User: This site on a DinB family protein from Actinomycetes mixes aromatic and aliphatic side chains with charges of both signs, across helices and loops. How can a 79-residue minibinder cover the greasy parts while satisfying the polar ones?

Target: MTITDSCTKAELLASMDEQRRRIESVASVVDEIADLPTGVGTWTVRDTLCHLAVYYPEHEVDEQMAKLRRLAAAGSTNRRLDFDIDAANAERLRAYEGVPVSEILDIVTRARRRIRAEVEALDDAFLALPVAGTAWGDVVPVGRVVAESTCTHDEGHLDEIVRAVRAHDAALGAILS

Starting binder: SLEEIVKSLIKSLKDIAKELEASKGKKSQPKTFHDKMIEVNYIEKLEAGEKILEDEKKDISPETAKALEDAINEVKKYE

Computed backbone of the complex, before any changes:
Amino acid sequence: MTITDSCTKAELLASMDEQRRRIESVASVVDEIADLPTGVGTWTVRDTLCHLAVYYPEHEVDEQMAKLRRLAAAGSTNRRLDFDIDAANAERLRAYEGVPVSEILDIVTRARRRIRAEVEALDDAFLALPVAGTAWGDVVPVGRVVAESTCTHDEGHLDEIVRAVRAHDAALGAILS
Amino acid sequence: SLEEIVKSLIKSLKDIAKELEASKGKKSQPKTFHDKMIEVNYIEKLEAGEKILEDEKKDISPETAKALEDAINEVKKYE
């Protein structure tokens, strides 16, 4: 999904529902695919799923929603931190070493259900509000911040998983599509 | 209480500094839009700490204020 302008609540929820369906499809075959390399660095399908679990966990949802409201009210800062996000993400995956992939998928599902409930509570007027600041380089609507933090992020990583599975087993990849 | 809120923030800032240290010296890559949300989260916690020291320092113990200042400075190494 390409989002260049504000996103309505209906569009956000529909996209989130599609990514949840895709996660369920992955879960149905995860034992067959978890160890496949994705071609993104050294990550396997399991690593990508772990990243989805770490990225926006259930326990951060309240704080993330409060932050969204502060950004809409006051904008983001021009300040920057010098770090490599890929290296930081790789370090965060260690929290799930040894955890069964079925449990990782449950964690993702619970978090995404909670996030969806919060998005359902927003309205289109709020989603249309501009967020100023340098984090994005330009002024962007709240709805785009929400989409890029949720459904668009999940979509990109699920695309990586589907691509890896398709390269391994075309029939299985077609089922996940 | 404010003291409890600040102690939680100190822990968060220390955790952030550990993540930033683990990533330093790595090849820099352009950040995507959604990767930038992680950076925004970290900067907001930093700014919350700075505002407490500016506005509410008298309302927390001197020990806690110093620990907050130290945690802030650890994160600021990467600014």
């Amino acid at each position: 999904m390409t989002i260049t302008d504000s996103c309505t609540k209906a569009e956000l929820l529909a996209s989130m529902d599609e990514q949840r369906r895709r996660i369920e499809s992955v879960a149905s075959v995860v034992d067959e695919i978890a160890d496949l390399p994705t071609g993104v660095g050294t990550w396997t399908v399991r690593d990508t799923l772990c990243h989805l679990a770490v990225y926006y966990p259930e326990h951060e949802v309240d704080e993330q929603m409060a932050k969204l409201r502060r950004l809409a009210a006051a904008g983001s800062t021009n300040r920057r931190l010098d770090f490599d996000i890929d290296a930081a993400n790789a370090e965060r995956l260690r929290a799930y070493e040894g955890v069964p992939v079925s449990e990782i998928l449950d964690i993702v599902t619970r978090a995404r259900r909670r996030i969806r409930a919060e998005v359902e509570a927003l309205d289109d007027a709020f989603l249309a509000l501009p967020v100023a600041g340098t984090a994005w380089g330009d002024v962007v609507p709240v709805g785009r911040v929400v989409a890029e933090s949720t459904c668009t992020h999940d979509e990109g990583h699920l695309d990586e998983i589907v691509r890896a599975v398709r390269a391994h087993d075309a029939a299985l990849g077609a089922i996940l599509s | 209480s404010l003291e409890e809120i600040v102690k939680s923030l100190i822990k968060s800032l220390k955790d952030i500094a550990k993540e930033l240290e683990a990533s330093k010296g790595k090849k820099s890559q352009p950040k995507t839009f959604h990767d930038k949300m992680i950076e925004v989260n970290y900067i907001e916690k930093l700014e919350a700490g700075e505002k407490i020291l500016e506005d509410e320092k008298k309302d927390i113990s001197p020990e806690t204020a110093k620990a907050l200042e130290d945690a802030i400075n650890e994160v600021k190494k990467y600014e």

Expert: The starting design relies mostly on its second helix. Binder Phe33 and Met37 lie against target Trp136, while binder glutamates pair with target Arg70, Arg79 and Arg80. All structures and outcomes here are computed, and none has been measured.

User: What do the binder substitutions E19D/E79I do?

Expert: Predicted affinity is lower, so the start remains the working design. Binder Glu19 touches target Arg92, and binder Glu79 forms a salt bridge with target Arg79. Shortening one acid and removing the other may weaken both contacts, but the variant cannot be placed reliably.

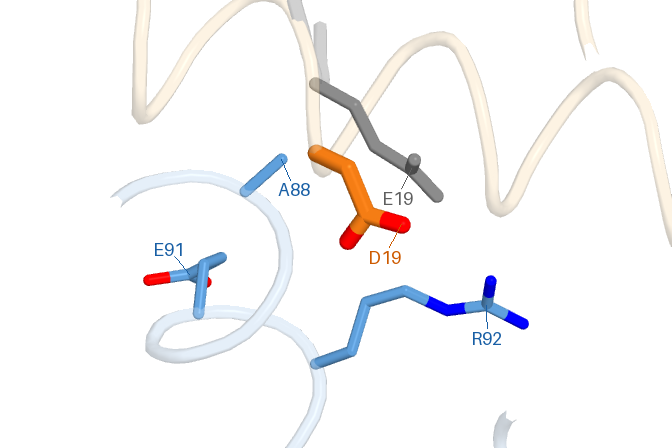
E19D near target Ala88, Glu91 and Arg92, with the old side chain gray, the new one orange and target residues blue. Throughout, dashed lines are the polar contacts of just the one model drawn; a bond that most other predictions lack is treated as absent in the text.

User: What about L20P/H34D/K36Q/Y42P?

Expert: It is far less likely to bind, by the model. Binder Leu20, His34, Lys36 and Tyr42 originally meet target Phe83, His153, Trp136 and Leu81, respectively. No dependable pose remains, plausibly because both prolines interrupt helical hydrogen bonding.

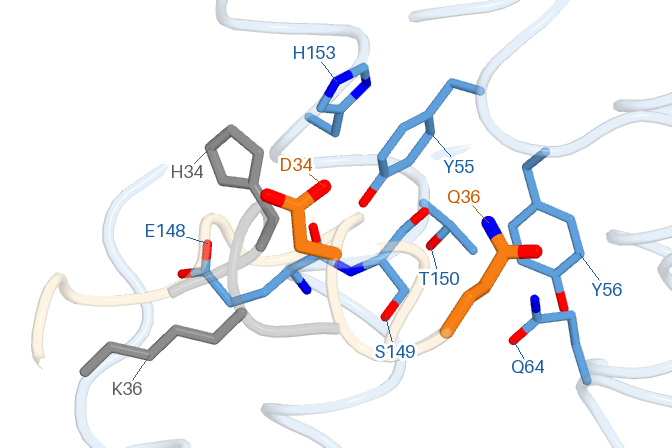
K36Q and H34D overlaid on the earlier pose, near target Tyr55, Glu148 and His153.

User: And F33L/E50L?

Expert: This pair is expected to reduce affinity sharply. Binder Phe33 nestles among target Trp136, Val140, Val145 and Glu148, and binder Glu50 pairs with target Arg79. Leucine supplies neither ring nor charge, and with the new placement uncertain, either loss could matter.

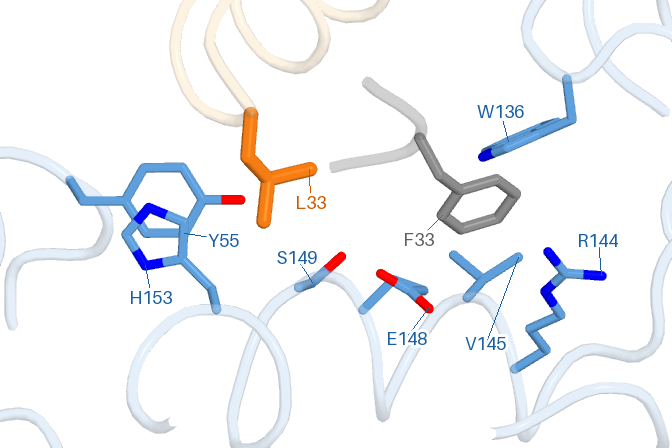
F33L on the earlier pose, near target Trp136, Val145 and Glu148.

User: How does K26L/Q29W/F33R/E39F fare?

Expert: Predicted affinity is much lower, with no trustworthy pose. Binder Glu39 normally bridges to target Arg80 and hydrogen-bonds to the target's Leu81 backbone, which a phenylalanine side chain cannot do. Binder Arg33 also brings charge to a largely nonpolar patch, though no single cause is isolated.

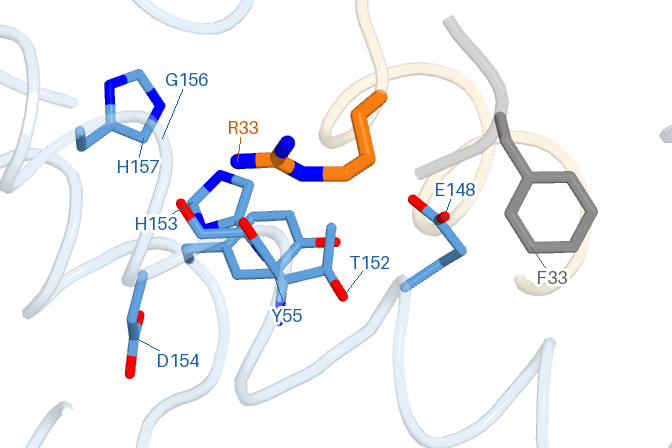
F33R on the earlier pose, near target Tyr55, Glu148 and His153.

User: What happens with Y42W/L46F?

Expert: The pair is predicted to boost binding and becomes the working design. Binder Trp42 keeps tyrosine's contact with target Leu81 and also reaches target Phe83, while binder Phe46 rests on target Arg79 as leucine did. The broader indole may cover this hydrophobic loop better, although the two substitutions share the credit. Elsewhere, binder Glu19 gains a salt bridge to target Arg92.

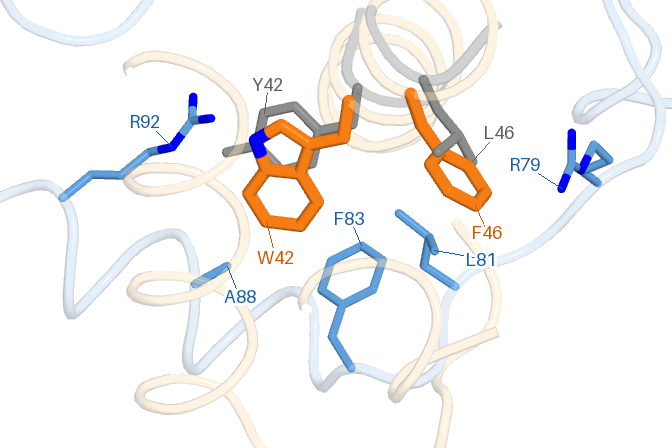
Y42W/L46F beside target Arg79, Leu81 and Phe83.

User: What about F33L/K36Q/E39Y/E50S?

Expert: By the model, binding becomes far less likely. The variant has no settled position, perhaps because replacing binder Glu39 and Glu50 removes salt bridges to target Arg80 and Arg79 while the other substitutions disturb packing around target Trp136.

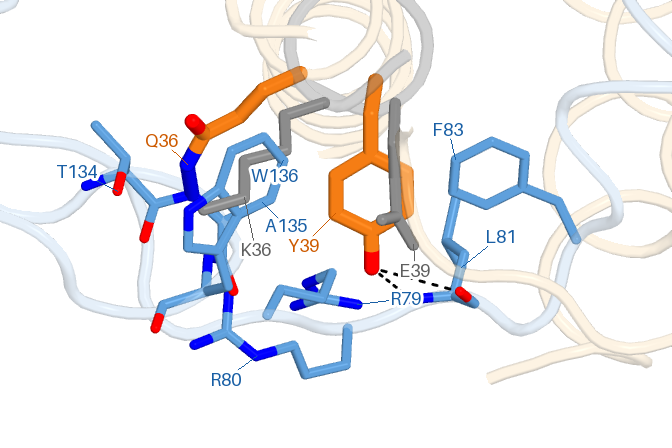
E39Y and K36Q near target Arg80, Phe83 and Trp136.

User: And K27E/F46Y?

Expert: Predicted affinity falls steeply. Binder Lys27 has no lasting target partner, and binder Phe46 lies against target Arg79. The charge reversal or the added hydroxyl could be responsible, but without a reliable new pose the contacts do not explain it.

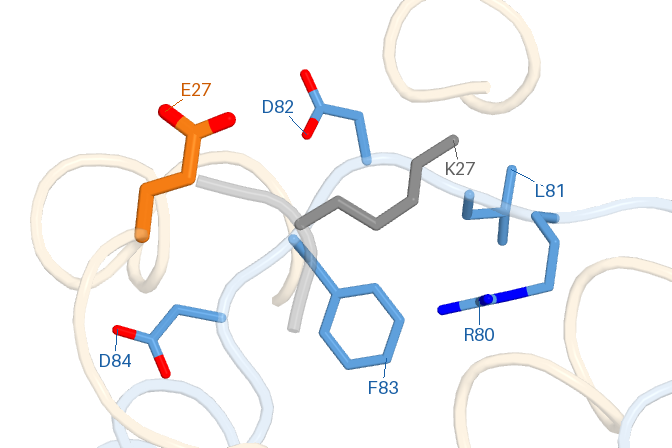
K27E on the earlier pose, near target Arg80, Asp82 and Asp84.

User: What does K27A/E39D do?

Expert: It is expected to reduce affinity greatly. Yet binder Asp39 retains glutamate's contacts with target Arg80, Leu81 and Phe83, and binder position 27 still has no steady partner. Binder Lys31 loses a salt bridge to target Asp86, but other packing is gained, so the size of the drop is unexplained.

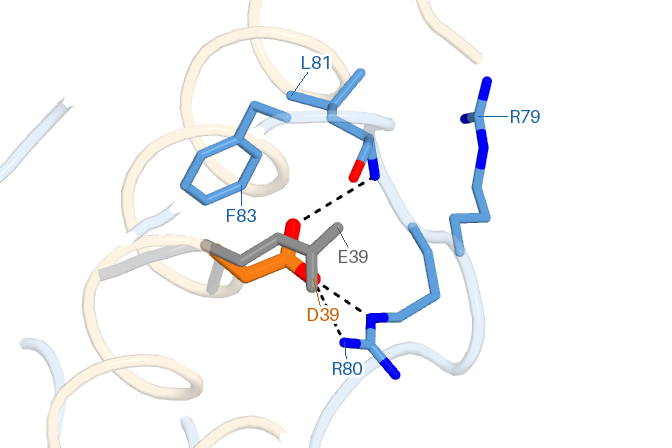
E39D beside target Arg80, Leu81 and Phe83.

User: How about P30A/F33Y/E47I/E50F?

Expert: This round is predicted to diminish binding severely, and its geometry is unresolved. Binder Glu47 and Glu50 both pair with target Arg79, and the former also hydrogen-bonds to target Thr77. Hydrophobic replacements probably leave those groups unsatisfied, though the other substitutions may contribute.

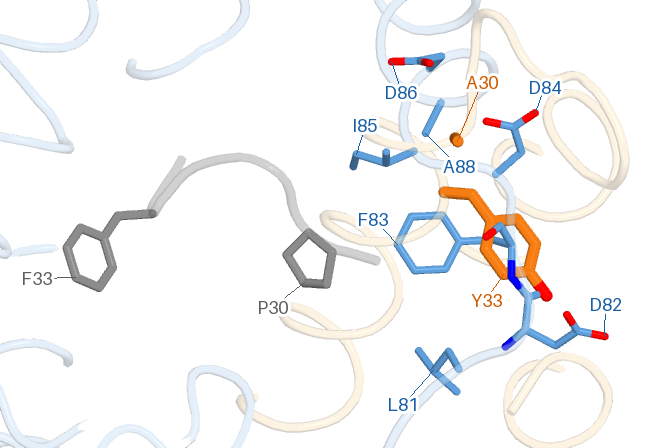
F33Y and P30A on the earlier pose, with target Phe83, Ile85 and Asp86.

User: And D35V/W42Y?

Expert: Predicted affinity is far lower, and no clear pose emerges. Binder Asp35 sits against target Ile85, and binder Trp42 covers target Leu81 and Phe83. Since the starting design accommodates Tyr42, suspicion falls on valine, a poor helix former, but its effect is not isolated.

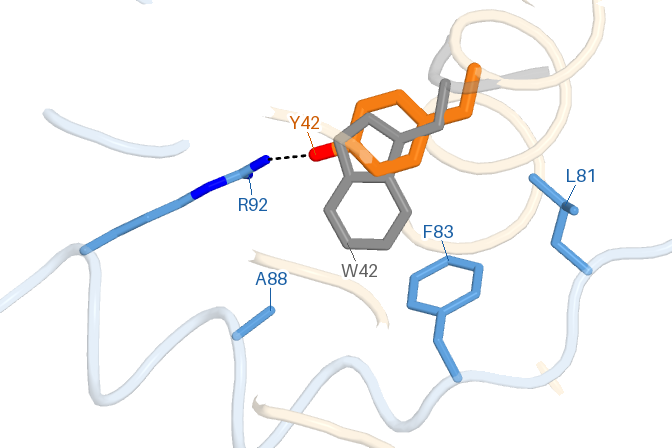
W42Y near target Leu81, Phe83 and Arg92.

User: What comes of N41E/F46Y?

Expert: The model makes it much less likely to bind. Binder Asn41 hydrogen-bonds to target Lys67, which glutamate could in principle also do, yet the variant finds no convincing fit. Both variants carrying F46Y fare badly, hinting that the hydroxyl is unwelcome near target Arg79.

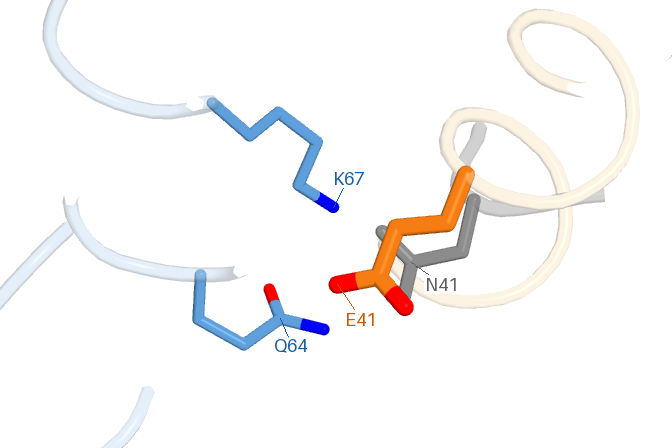
N41E on the earlier pose, beside target Gln64 and Lys67.

User: What about S23E/F33L/K36Y/K45I?

Expert: A large reduction in affinity is expected. Binder Ser23 lies close to target Asp84, where glutamate might be repelled, and replacing binder Lys45 removes a salt bridge to target Glu63. These are inferences from the old contacts, as the new ones are uncertain.

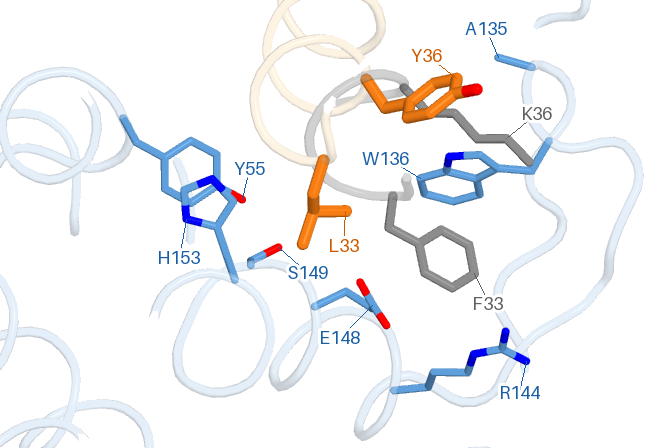
F33L and K36Y on the earlier pose, near target Ala135, Trp136 and Glu148.

User: And E19D/F33K/K36Y/I38L?

Expert: It is predicted to diminish binding strongly. Binder Glu19 and Ile38 both touch target Arg92, while binder Phe33 and Lys36 meet target Trp136. Disturbing both patches together may be why the variant lacks a dependable placement.

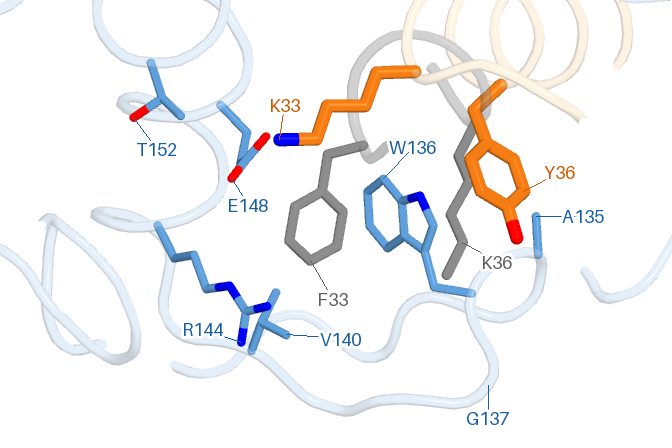
F33K and K36Y on the earlier pose, near target Trp136, Arg144 and Glu148.

User: How does H34F/E50R fare?

Expert: Predicted affinity drops a long way, leaving no credible pose. Binder His34 contacts target Tyr55 and His153, and phenylalanine lacks its polar nitrogens. Binder Arg50 would also turn an attraction to target Arg79 into likely repulsion.

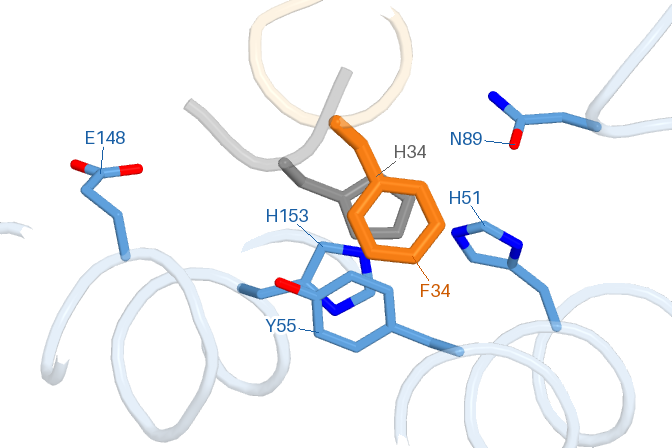
H34F on the earlier pose, near target His51, Tyr55 and His153.

User: What about E19A/D35R/M37F/E79A?

Expert: It is expected to enhance affinity greatly and becomes the working design. Binder Phe37 keeps methionine's contact with target Trp136 and adds target Glu148, Thr152 and His153. Binder Arg35 still touches target Ile85 and now hydrogen-bonds to the backbone of target Leu81 and Phe83, despite the like charge of target Arg80 nearby.

The alanines give up salt bridges to target Arg92 and Arg79, though binder Ala19 fits against target Ala88, Glu91 and Arg92. The pose shifts, bringing binder Ile5 and Ser8 onto the target and moving binder Phe33 off target Trp136. Wider aromatic packing and backbone bonding may outweigh the losses, but no substitution earns the credit alone.

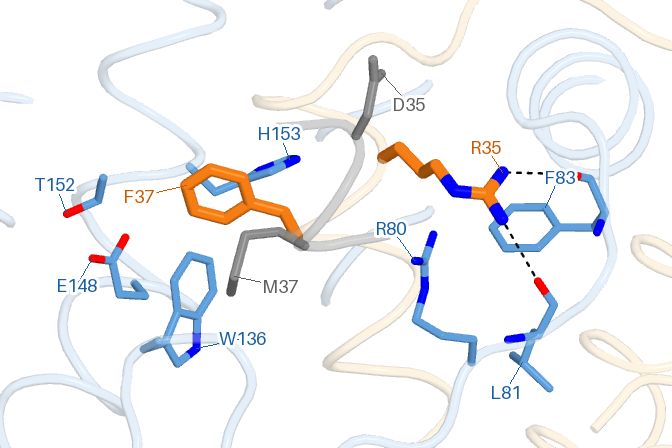
M37F and D35R, with the old binder laid onto the new pose, near target Leu81, Phe83, Trp136 and His153.

User: What does K36F/K45Y do?

Expert: Binding is far less likely, by the model, and the pose becomes uncertain. Binder Lys36 hydrogen-bonds to the backbone of target Ala135, and binder Lys45 pairs with target Glu60 and Glu63. Neutral rings probably cannot replace those ammonium groups.

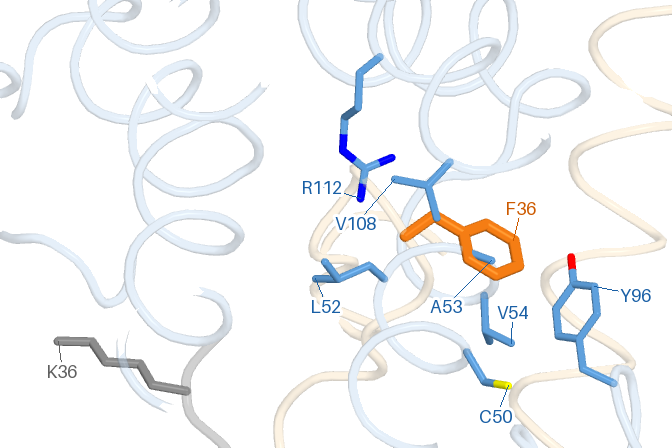
K36F on the earlier pose, with target Leu52, Val54 and Tyr96.

User: And L9A/K18L/F33Y/K45Y?

Expert: Predicted affinity is again much lower, with no firm placement. Binder Leu9 touches target Glu63, and binder Lys18 pairs with target Glu91. Removing that lysine along with binder Lys45 plausibly leaves two acidic patches without partners.

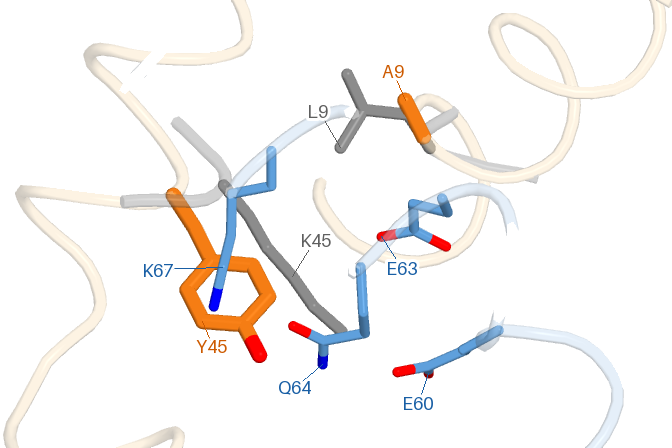
K45Y and L9A on the earlier pose, near target Glu60, Glu63 and Lys67.

User: What happens with I5A/R35H?

Expert: This pair is predicted to diminish binding substantially. Binder Ala5 loses isoleucine's packing against target Asp62 and Ala66. Binder His35 keeps the backbone bond to target Phe83 but misses target Leu81. The pose shifts, and binder Ser8 and Leu9 leave target Glu63, so shorter reach at either substituted position may be responsible.

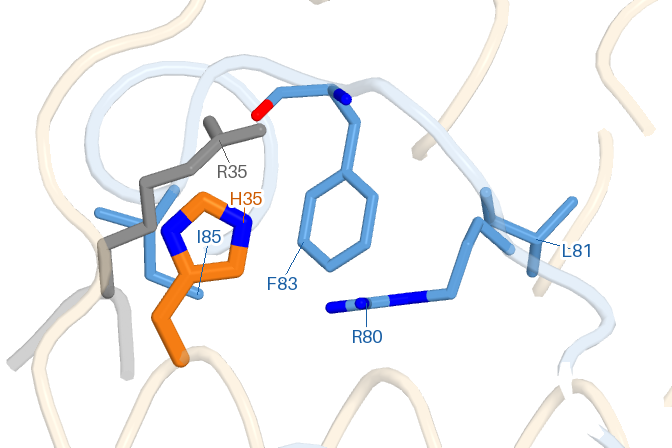
R35H near target Arg80, Leu81, Phe83 and Ile85.

User: Which design is best overall?

Expert: The one carrying Y42W/L46F and E19A/D35R/M37F/E79A. Its interface is confidently modelled, and its predicted affinity is far higher than the starting design's.

Final binder: SLEEIVKSLIKSLKDIAKALEASKGKKSQPKTFHRKFIEVNWIEKFEAGEKILEDEKKDISPETAKALEDAINEVKKYA

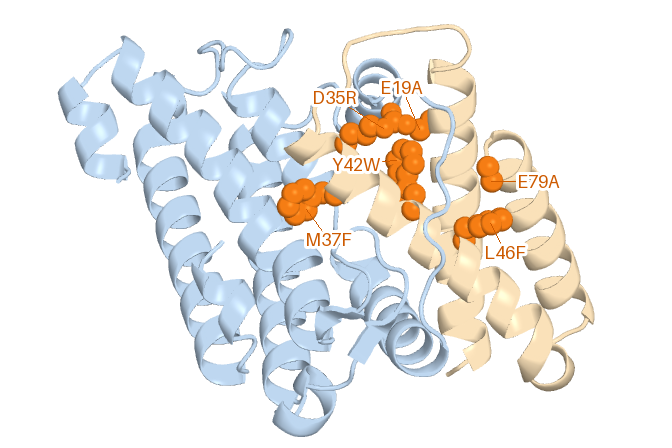
The final complex, with the target pale blue, the binder pale orange and side chains that differ from the start as orange spheres.

User: What does this target want from a binder?

Expert: The predictions favor a second helix that combines broad rings with well-placed charges, although grouped substitutions leave individual roles tentative. Binder Phe37 covers target Trp136 and His153, binder Trp42 covers target Leu81 and Phe83, and binder Phe46 meets target Arg79. Long polar side chains, binder Arg35 and Lys36, reach the backbone of the target's loops.

Binder glutamates at 39, 47 and 50 suit target Arg79 and Arg80, while binder Lys45 suits target Glu60 and Glu63. On the first helix, the predictions favor a bulky aliphatic residue at 5 and accommodate alanine at 19. They disfavor variants that put prolines in helices, neutralize or reverse those second-helix charges, replace binder Phe33, or put tyrosine at binder position 46.